Holding a surface built mostly from helices, where acidic and basic side chains are mixed with a small nonpolar patch, is a problem of matching both charge and shape. Such a site was addressed here on an acylphosphatase from Planctomycetota, with a 124-residue nanobody as the binder. All structures and binding outcomes below were computed, and none was measured in an experiment.

Target sequence, possibly one domain of the protein: MFAVQVRYYGRVQGVGFRATARDTARGFKLGGWVRNEPDGTVLLHAQGPESEVEAFLADLHERMSRFITREERTSVAASDKFSSRFEILR

Starting nanobody: QVQLQESGGGLEQAGDSLRLSCAASGLTVSYRAMGWFRQAPGKEREFVAYIRGGSGETYYTNSVKGRFTISRDNAKNTVYLQMNSLKPEDTAVYYCARGLRGYRLTSLDDVDYWGQGTQVTVSS

Co-folded model of the target and the binder:
Amino acid sequence: MFAVQVRYYGRVQGVGFRATARDTARGFKLGGWVRNEPDGTVLLHAQGPESEVEAFLADLHERMSRFITREERTSVAASDKFSSRFEILR
Amino acid sequence: QVQLQESGGGLEQAGDSLRLSCAASGLTVSYRAMGWFRQAPGKEREFVAYIRGGSGETYYTNSVKGRFTISRDNAKNTVYLQMNSLKPEDTAVYYCARGLRGYRLTSLDDVDYWGQGTQVTVSS
């Protein structure tokens, strides 16, 4: 199970980022979540087959690139809780 | 500088085969739905086939099932429509389309980018 977290920097809150991530995720066989962070960044967790996760991240970047100034990607352990659904967290 | 460029259209006889190509530049074909629509003279543009982003499941309008096959070559950034057992009713301008989404491309409202179209004419 491939799992990553990505932190997005830039004008990423208040621009529909989380809604776009959730809708985009519907096109891929993956799970995870996305949330706004108090520091103004967006944190995203995606897990599933590597090809699906990579395609999802590429698609989301294309949709949101004008708002993103930097991304930080970290490999993480897969979560039991979000194995097949992509959710917006608070 | 985004472009979808169709090729391979032409004049065919009923029962013949034809392969359409759609080469993309400035956009990627692999993670959104890609598909084909067609417009016959005097008719509305209609869905023909699409291939889902990511895993690549294929979907067809009923009148072409079993005769047409959509496929995708990610390395060449190209989508194909193999058209077998052509009928005069298949006569139309065929448009390549990229969907707004990875999972659905069956209506005009689902389309992000259109190609310019290629004419397919099938005579009896």
């Amino acid at each position: 199970m491939f799992a990553v977290q990505v932190r997005y920097y830039g004008r990423v809150q208040g621009v529909g980022f989380r809604a776009t991530a959730r809708d985009t995720a519907r096109g891929f066989k993956l799970g995870g979540w996305v949330r706004n962070e108090p520091d103004g960044t967006v944190l995203l967790h995606a897990q599933g087959p590597e090809s699906e996760v990579e395609a999802f991240l590429a698609d989301l970047h294309e949709r949101m690139s004008r708002f993103i100034t930097r991304e930080e990607r970290t490999s993480v352990a897969a979560s039991d809780k979000f194995s097949s659904r992509f959710e917006i967290l608070r | 500088q985004v472009q979808l460029q169709e090729s391979g259209g032409g004049l065919e006889q009923a029962g013949d085969s034809l392969r359409l190509s759609c080469a993309a530049s400035g956009l990627t074909v692999s993670y959104r739905a890609m598909g084909w629509f067609r417009q016959a003279p005097g008719k509305e543009r209609e869905f023909v086939a699409y291939i889902r982003g990511g895993s690549g499941e294929t979907y067809y309008t009923n009148s072409v099932k079993g005769r047409f096959t959509i496929s995708r070559d990610n390395a060449k950034n190209t989508v194909y429509l193999q058209m077998n057992s052509l009928k005069p009713e298949d006569t139309a301008v065929y448009y390549c389309a990229r969907g707004l989404r990875g999972y659905r491309l069956t209506s005009l409202d689902d389309v992000d980018y259109w190609g310019q179209g290629t004419q397919v004419t099938v005579s009896s």

Residues are numbered sequentially along each chain, without an antibody numbering scheme. In the starting model, Tyr31 of the binder's CDR1 loop lay against target Phe28 and the helix bearing Ala55, Ala58, Asp59 and Glu62, while binder Arg32 paired with those acids. CDR2 reached target Arg26, Gly27, Lys29 and Glu52, and CDR3 met target Asp23, Arg26, Gly27, Glu62 and Arg63. A script chose substitutions and applied them to the best design so far, called the reference.

## Design 1: Leu100Trp

The Leu100Trp variant was compared with the starting reference, and its predicted binding was judged about equivalent. Both residues hydrogen-bonded to target Arg63 through the CDR3 backbone, which may be why a larger side chain mattered little. Leucine was retained.

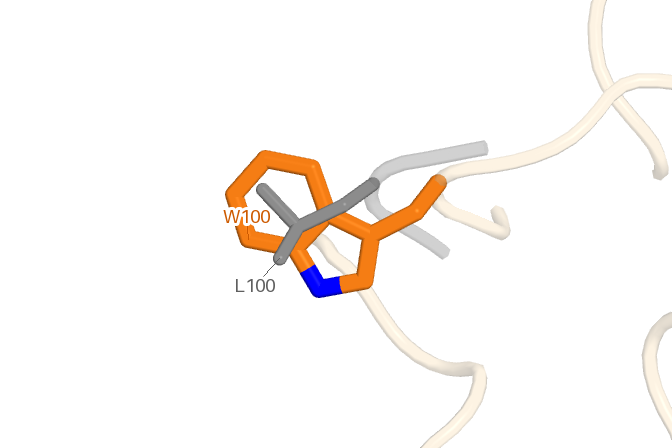
Leu100Trp, with the old side chain gray and the new one orange; target residues, blue in these close-ups, are too distant to appear here. Dashes in these pictures mark polar contacts in a single prediction; the text counts only contacts that most of the models share.

## Design 2: Ser55Asn, Leu100Arg, Arg101Gly

With Ser55Asn, Leu100Arg and Arg101Gly together, predicted binding went up. Binder positions 55 and 100 kept their backbone hydrogen bonds to target Glu52 and Arg63, respectively. Position 101 gave up a salt bridge with target Asp23, and the glycine only grazed Asp59 and Arg63.

Elsewhere, binder Arg32 settled against target Asp59 and binder Arg52 against target Lys29, while binder Tyr103 lost its packing against target Arg26. Glycine may have let the loop sit differently, but no single substitution could be credited. All three entered the new reference.

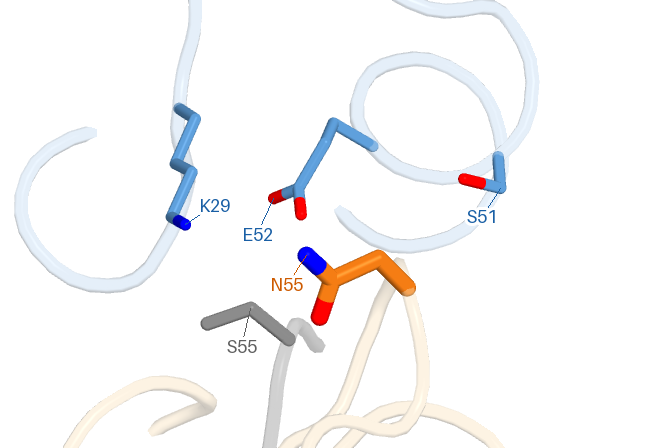
Ser55Asn beside target Lys29, Ser51 and Glu52.

## Design 3: Arg52Lys

According to the prediction, Arg52Lys made the binder far worse at holding the target. In the reference, this CDR2 arginine hydrogen-bonded to the backbone of target Gly27, formed a salt bridge with target Glu52 and lay against Lys29 despite their like charges. The variant could not be placed reliably and was dropped. Positive charge alone was apparently insufficient: arginine's broad guanidinium group can bridge partners that lysine's amine may not reach together.

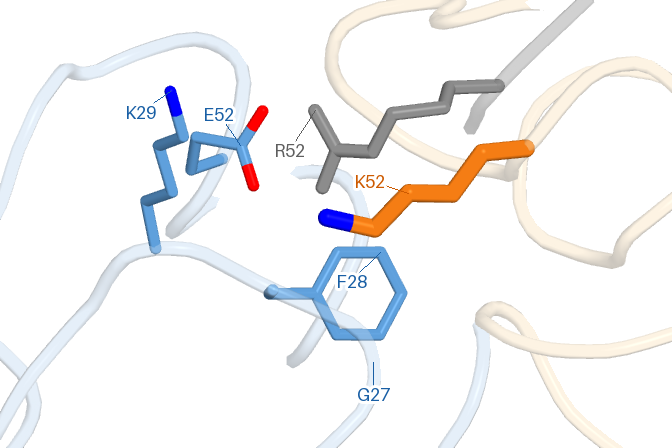
Arg52Lys with target Gly27, Phe28, Lys29 and Glu52.

## Design 4: Tyr31Ser

Grafting Tyr31Ser onto the reference greatly loosened its predicted grip. Tyrosine had covered target Ala55, Ala58, Asp59 and Glu62 and hydrogen-bonded to Glu62. Serine reached only Ala58 and Asp59, and binder Arg32 also lost its salt bridge with target Glu62. The ring thus seemed both to cover the helix and to support its neighbour, and it stayed.

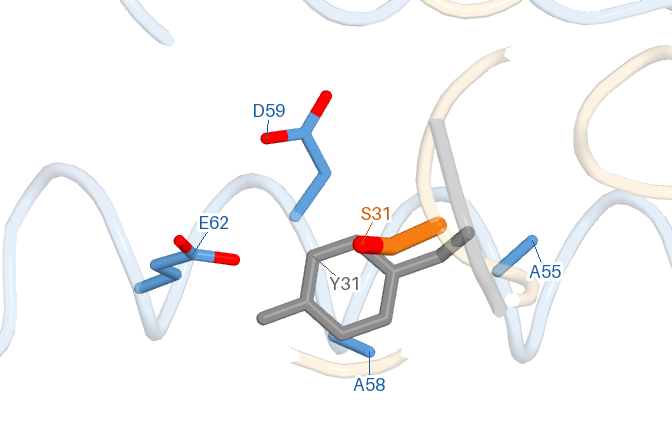
Tyr31Ser facing target Ala55, Ala58, Asp59 and Glu62.

## Design 5: Gly54Thr

Bearing Gly54Thr, the binder was predicted to bind much less strongly. This CDR2 glycine had lightly brushed target Phe28, Ser51, Glu52 and Ala55, whereas threonine yielded no dependable complex and was set aside. Light contact need not mean spare room: a branched side chain may have crowded the target or disfavored a backbone shape open to glycine.

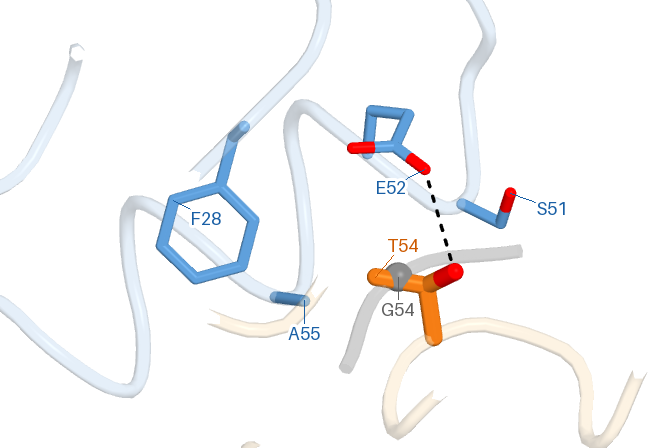
Gly54Thr among target Phe28, Ser51, Glu52 and Ala55.

## Design 6: Gly54Lys

After Gly54Lys, the binder was expected to bind far more loosely. A flexible lysine might in principle have paired with nearby target Glu52, yet no convincing bound arrangement emerged. Since two quite different side chains fared alike, the loss of glycine itself was the likely cause. Gly54 remained.

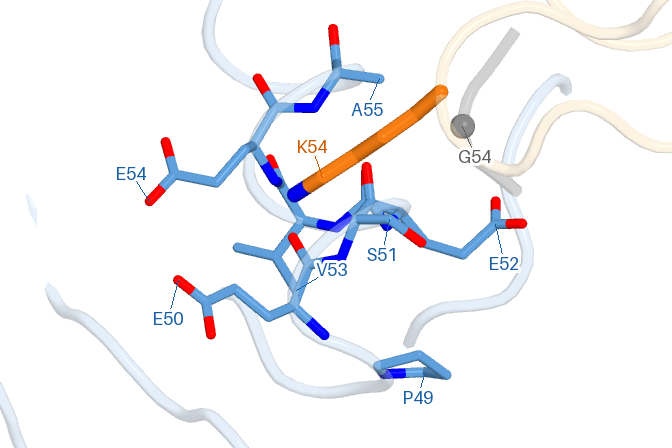
Gly54Lys overlaid on the reference's pose, near target Glu50, Ser51, Glu52, Glu54 and Ala55.

## Design 7: Gly102Met

The Gly102Met variant was assessed against the reference, and its computed binding was judged far worse. In CDR3, Gly102 had skimmed target Gly27, Phe28 and Asp59. With methionine, the binder's placement became uncertain, suggesting another point where the loop lacked the space or the geometry for a long side chain. The glycine was kept.

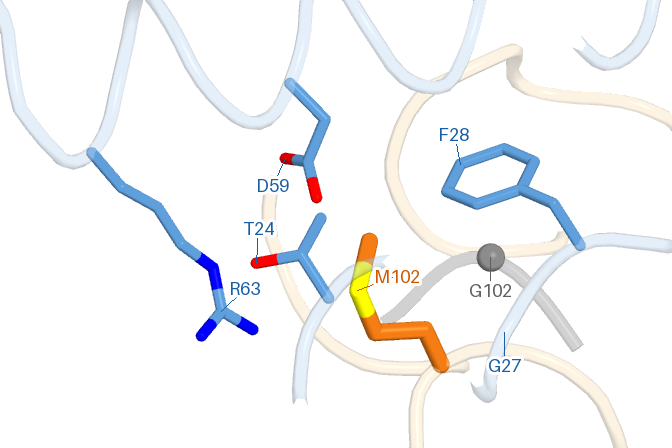
Gly102Met with target Thr24, Gly27, Phe28, Asp59 and Arg63.

## Design 8: Tyr31Arg, Arg98His, Tyr103Gln

On combining Tyr31Arg, Arg98His and Tyr103Gln, predicted binding went down sharply. In the reference, binder Tyr31 covered the target helix, Arg98 formed a salt bridge with target Glu62, and Tyr103 met target Gly27 through packing and a hydrogen bond between backbones. The variant gave no trustworthy contacts to compare, so the loss could not be divided among the substitutions. The combination was discarded.

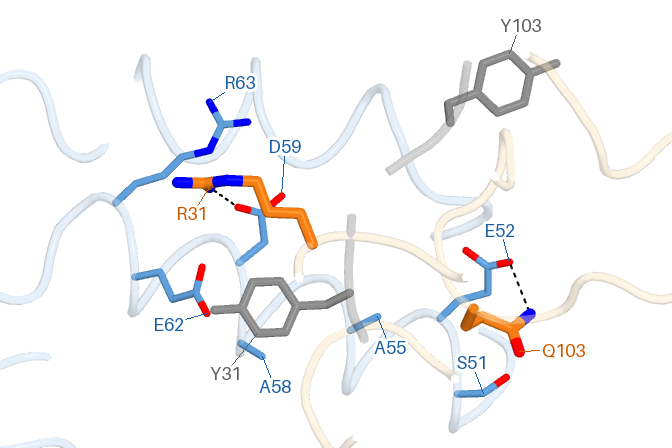
Tyr31Arg and Tyr103Gln with target residues including Ala55, Ala58, Asp59 and Glu62.

## Design 9: Gly53Ala, Arg100Lys, Tyr103Phe

In the prediction, Gly53Ala, Arg100Lys and Tyr103Phe left the binder about as good at holding the target. Ala53 rested against target Phe28, which glycine had hardly reached. Phe103 also met Phe28 and still packed against target Gly27, but without the backbone hydrogen bond. Lys100 lost the backbone hydrogen bond to target Arg63, and binder Arg52 stopped packing against target Lys29. Gains and losses may have cancelled, and the reference stood.

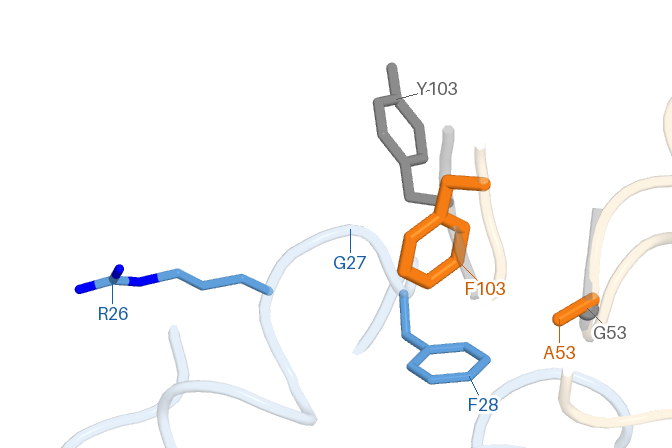
Tyr103Phe and Gly53Ala beside target Arg26, Gly27 and Phe28.

## Design 10: Tyr103Gln

Introducing Tyr103Gln alone into the reference improved its modelled grip. Glutamine lost the backbone hydrogen bond to target Gly27 but lay against both Gly27 and Phe28. Binder Asn55 gained packing against target Glu52, while binder Arg52 lost its packing against target Lys29.

A slimmer side chain may have allowed better seating, although phenylalanine had made similar contacts, so these explained the gain only partly. This design became the reference, and it suggested that the other substitutions had driven the loss in design 8.

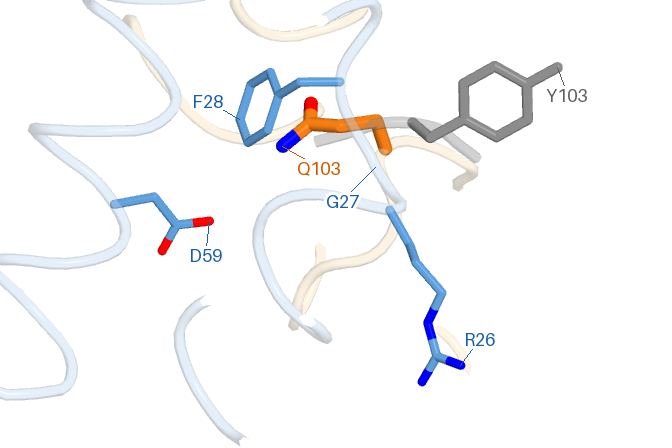
Tyr103Gln with target Arg26, Gly27, Phe28 and Asp59.

## Design 11: Arg32Lys, Glu57Gln, Arg100Glu

Carrying Arg32Lys, Glu57Gln and Arg100Glu, the binder had far weaker predicted binding. Arg32 had formed salt bridges with target Asp59 and Glu62, binder Glu57 had paired with target Lys29, and Arg100 had only grazed target Arg63 in this reference. No reliable complex was obtained. Altering the charge pairs while adding an acid near an acidic helix plausibly spoiled the match, but the effects were inseparable. None was carried forward.

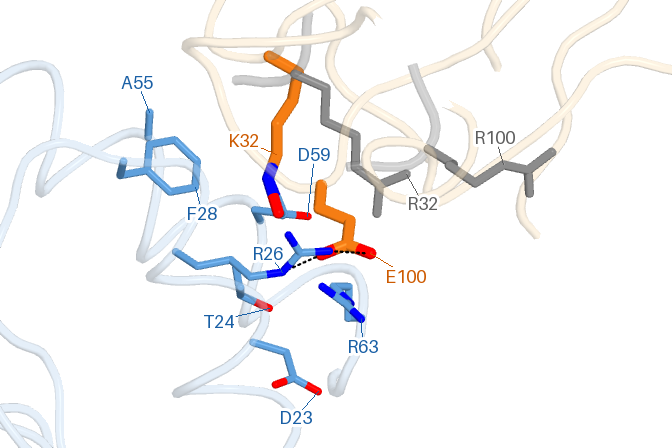
Arg32Lys and Arg100Glu with target residues including Asp23, Phe28, Asp59 and Arg63.

## Design 12: Tyr31Asp

After Tyr31Asp, the binder was expected to hold on much more loosely. The variant had no well-defined position on the target and was rejected. Aspartate lacks the ring that had covered target Ala55 and Ala58, and its negative charge would probably be repelled by target Asp59 and Glu62.

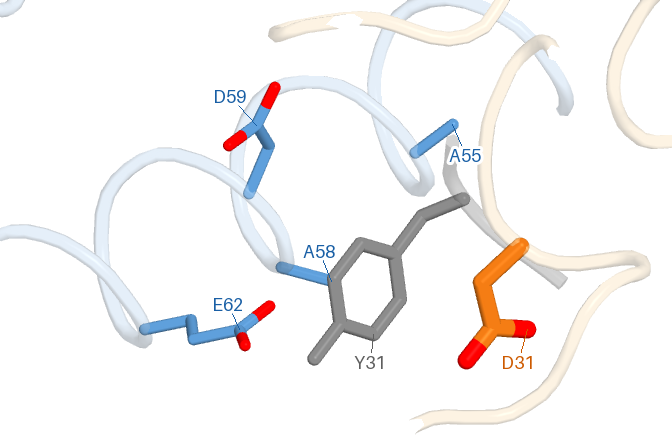
Tyr31Asp opposite target Ala55, Ala58, Asp59 and Glu62.

## Design 13: Thr28Ser

The Thr28Ser variant was weighed against the reference, and its predicted binding was judged better. Neither threonine nor serine at this CDR1 position made lasting contact with the target, so the contacts did not explain the result. An indirect effect on the loop carrying Tyr31 and Arg32 was possible. Ser28 joined the reference.

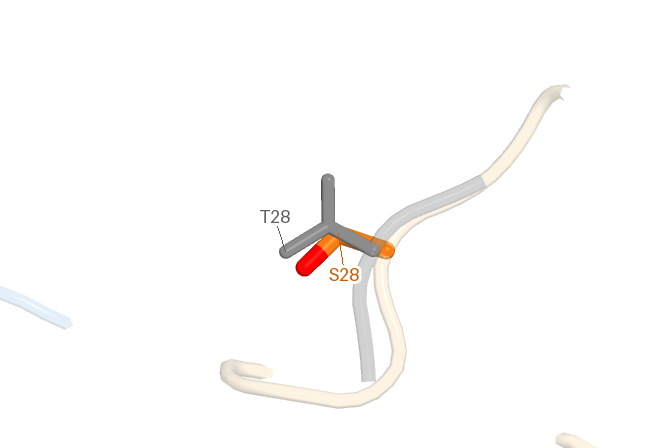
Thr28Ser, with no target residue near enough to be drawn.

## Design 14: Tyr31Thr, Arg52Lys, Arg100Lys

With Tyr31Thr, Arg52Lys and Arg100Lys, computed binding fell steeply. The original residues had supplied, respectively, packing along the target helix, bonds to target Gly27 and Glu52, and a backbone hydrogen bond to target Arg63. The variant's bound structure was too uncertain to interpret. Arg52Lys alone had already caused a large loss and may have sufficed here. The reference was unchanged.

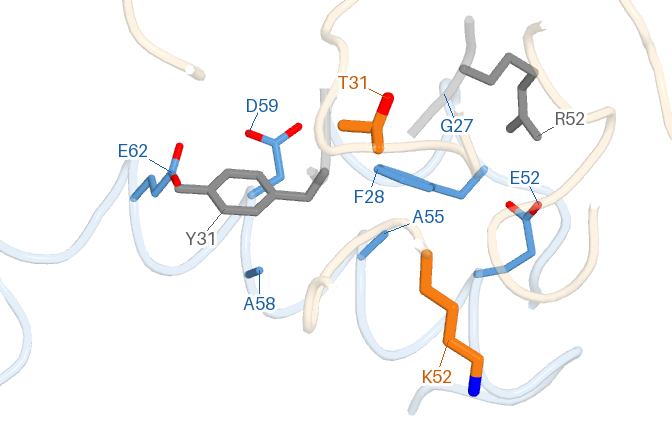
Tyr31Thr and Arg52Lys with target residues including Gly27, Glu52, Asp59 and Glu62.

## Design 15: Arg32Trp

According to the prediction, Arg32Trp made the binder much worse at holding the target. Arginine had lain against target Asp59 and paired with both it and Glu62, despite the like charge of target Arg63 nearby. Tryptophan gave no credible binding mode, probably because a bulky neutral ring cannot replace salt bridges. Arg32 stayed.

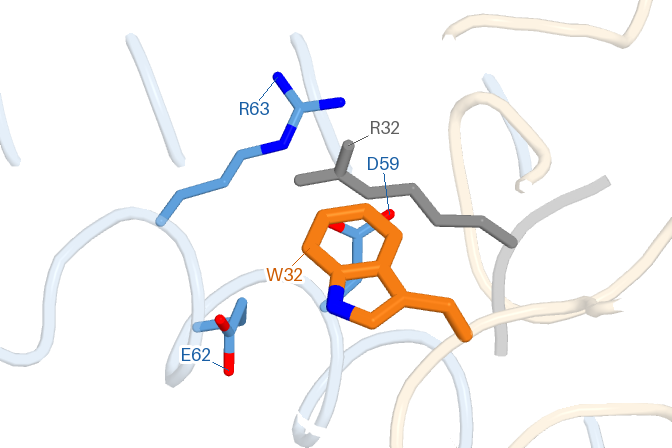
Arg32Trp next to target Asp59, Glu62 and Arg63.

## Design 16: Tyr31Ser

Grafting Tyr31Ser onto the updated reference loosened its predicted grip, though less severely than in design 4. Serine again touched only target Ala58 and Asp59, giving up Ala55 and Glu62, and binder Arg32 again lost its salt bridge with Glu62. The repeat in a background containing Ser28 and Gln103 strengthened the inference that Tyr31 helped position Arg32. Tyrosine was retained.

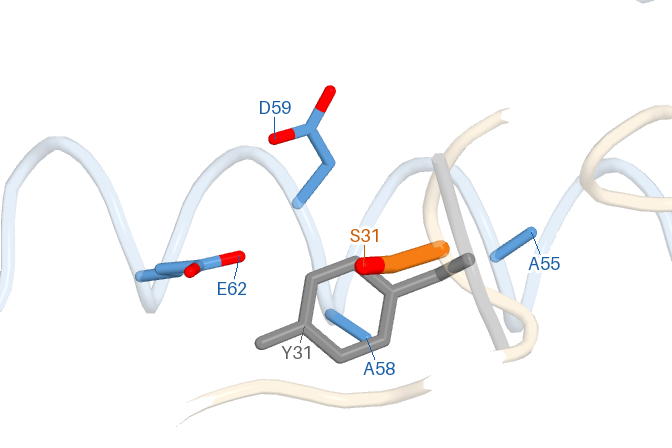
Tyr31Ser alongside target Ala55, Ala58, Asp59 and Glu62.

## Design 17: Tyr31Ile, Gly54Phe, Gly101Gln

Bearing Tyr31Ile, Gly54Phe and Gly101Gln, the binder was predicted to bind far less strongly. It could not be positioned with confidence and was dropped. Isoleucine cannot supply tyrosine's hydrogen bond to target Glu62, and phenylalanine added bulk where threonine and lysine had fared badly. Either could account for the loss, leaving little to learn about Gly101, which had merely brushed target Arg63.

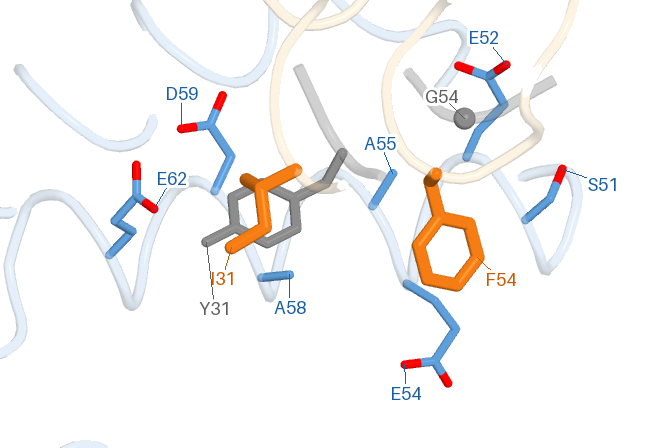
Tyr31Ile and Gly54Phe with target residues including Ser51, Glu52, Ala55 and Glu62.

## Design 18: Arg32Ser, Gly53Gln, Gly101Asp

After Arg32Ser, Gly53Gln and Gly101Asp, binding was expected to be far looser. Serine removed the charge that had paired with target Asp59 and Glu62. Glutamine enlarged a residue that had skimmed target Phe28, Glu52 and Ala55, and aspartate replaced a glycine near target Arg63. Lost salt bridges and crowding were both plausible, but without a dependable structure the cause stayed open. The reference was kept.

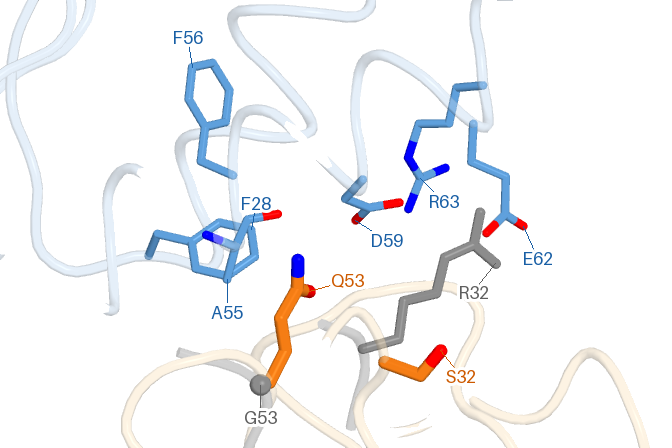
Gly53Gln and Arg32Ser overlaid on the reference's pose, near target Phe28, Ala55, Asp59 and Glu62.

## The resulting binder

The best overall was design 13, which carried Thr28Ser, Ser55Asn, Leu100Arg, Arg101Gly and Tyr103Gln. Its predicted binding was far better than that of the starting nanobody, and its interface was modelled with confidence.

Final sequence: QVQLQESGGGLEQAGDSLRLSCAASGLSVSYRAMGWFRQAPGKEREFVAYIRGGNGETYYTNSVKGRFTISRDNAKNTVYLQMNSLKPEDTAVYYCARGRGGQRLTSLDDVDYWGQGTQVTVSS

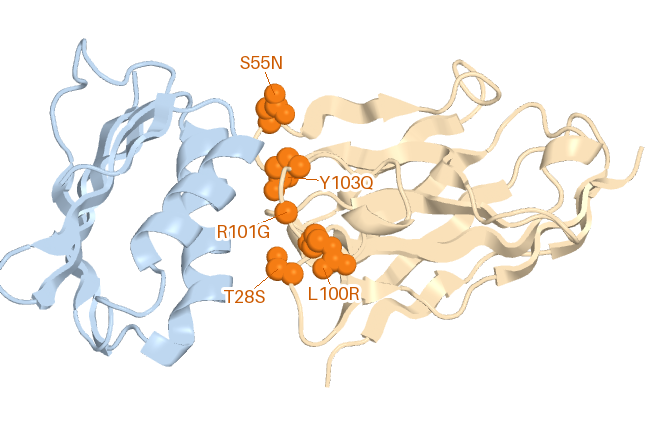
The whole final complex, with the target pale blue, the binder pale orange and the side chains that differ from the start as orange spheres.

## What this target wants from a binder

The predictions favored an interface carried by binder Tyr31, Arg32 and Arg52. Position 31 suited a hydroxyl-bearing ring that covered the target helix and hydrogen-bonded to Glu62. Position 32 suited an arginine facing target Asp59 and Glu62, and position 52 an arginine spanning the target's Gly27 backbone and Glu52. Binder Glu57 and Arg98 added salt bridges to target Lys29 and Glu62, although neither was tested alone.

Around this core, the predictions preferred glutamine to tyrosine at binder position 103, against target Gly27 and Phe28, and serine to threonine at binder position 28, for unclear reasons. Asn55, Arg100 and Gly101 were favored as a set, with positions 55 and 100 hydrogen-bonding through the backbone. The changes to avoid, as predicted, were a small or acidic residue at binder position 31, a neutral ring at 32, lysine at 52, and added bulk at Gly54 or Gly102.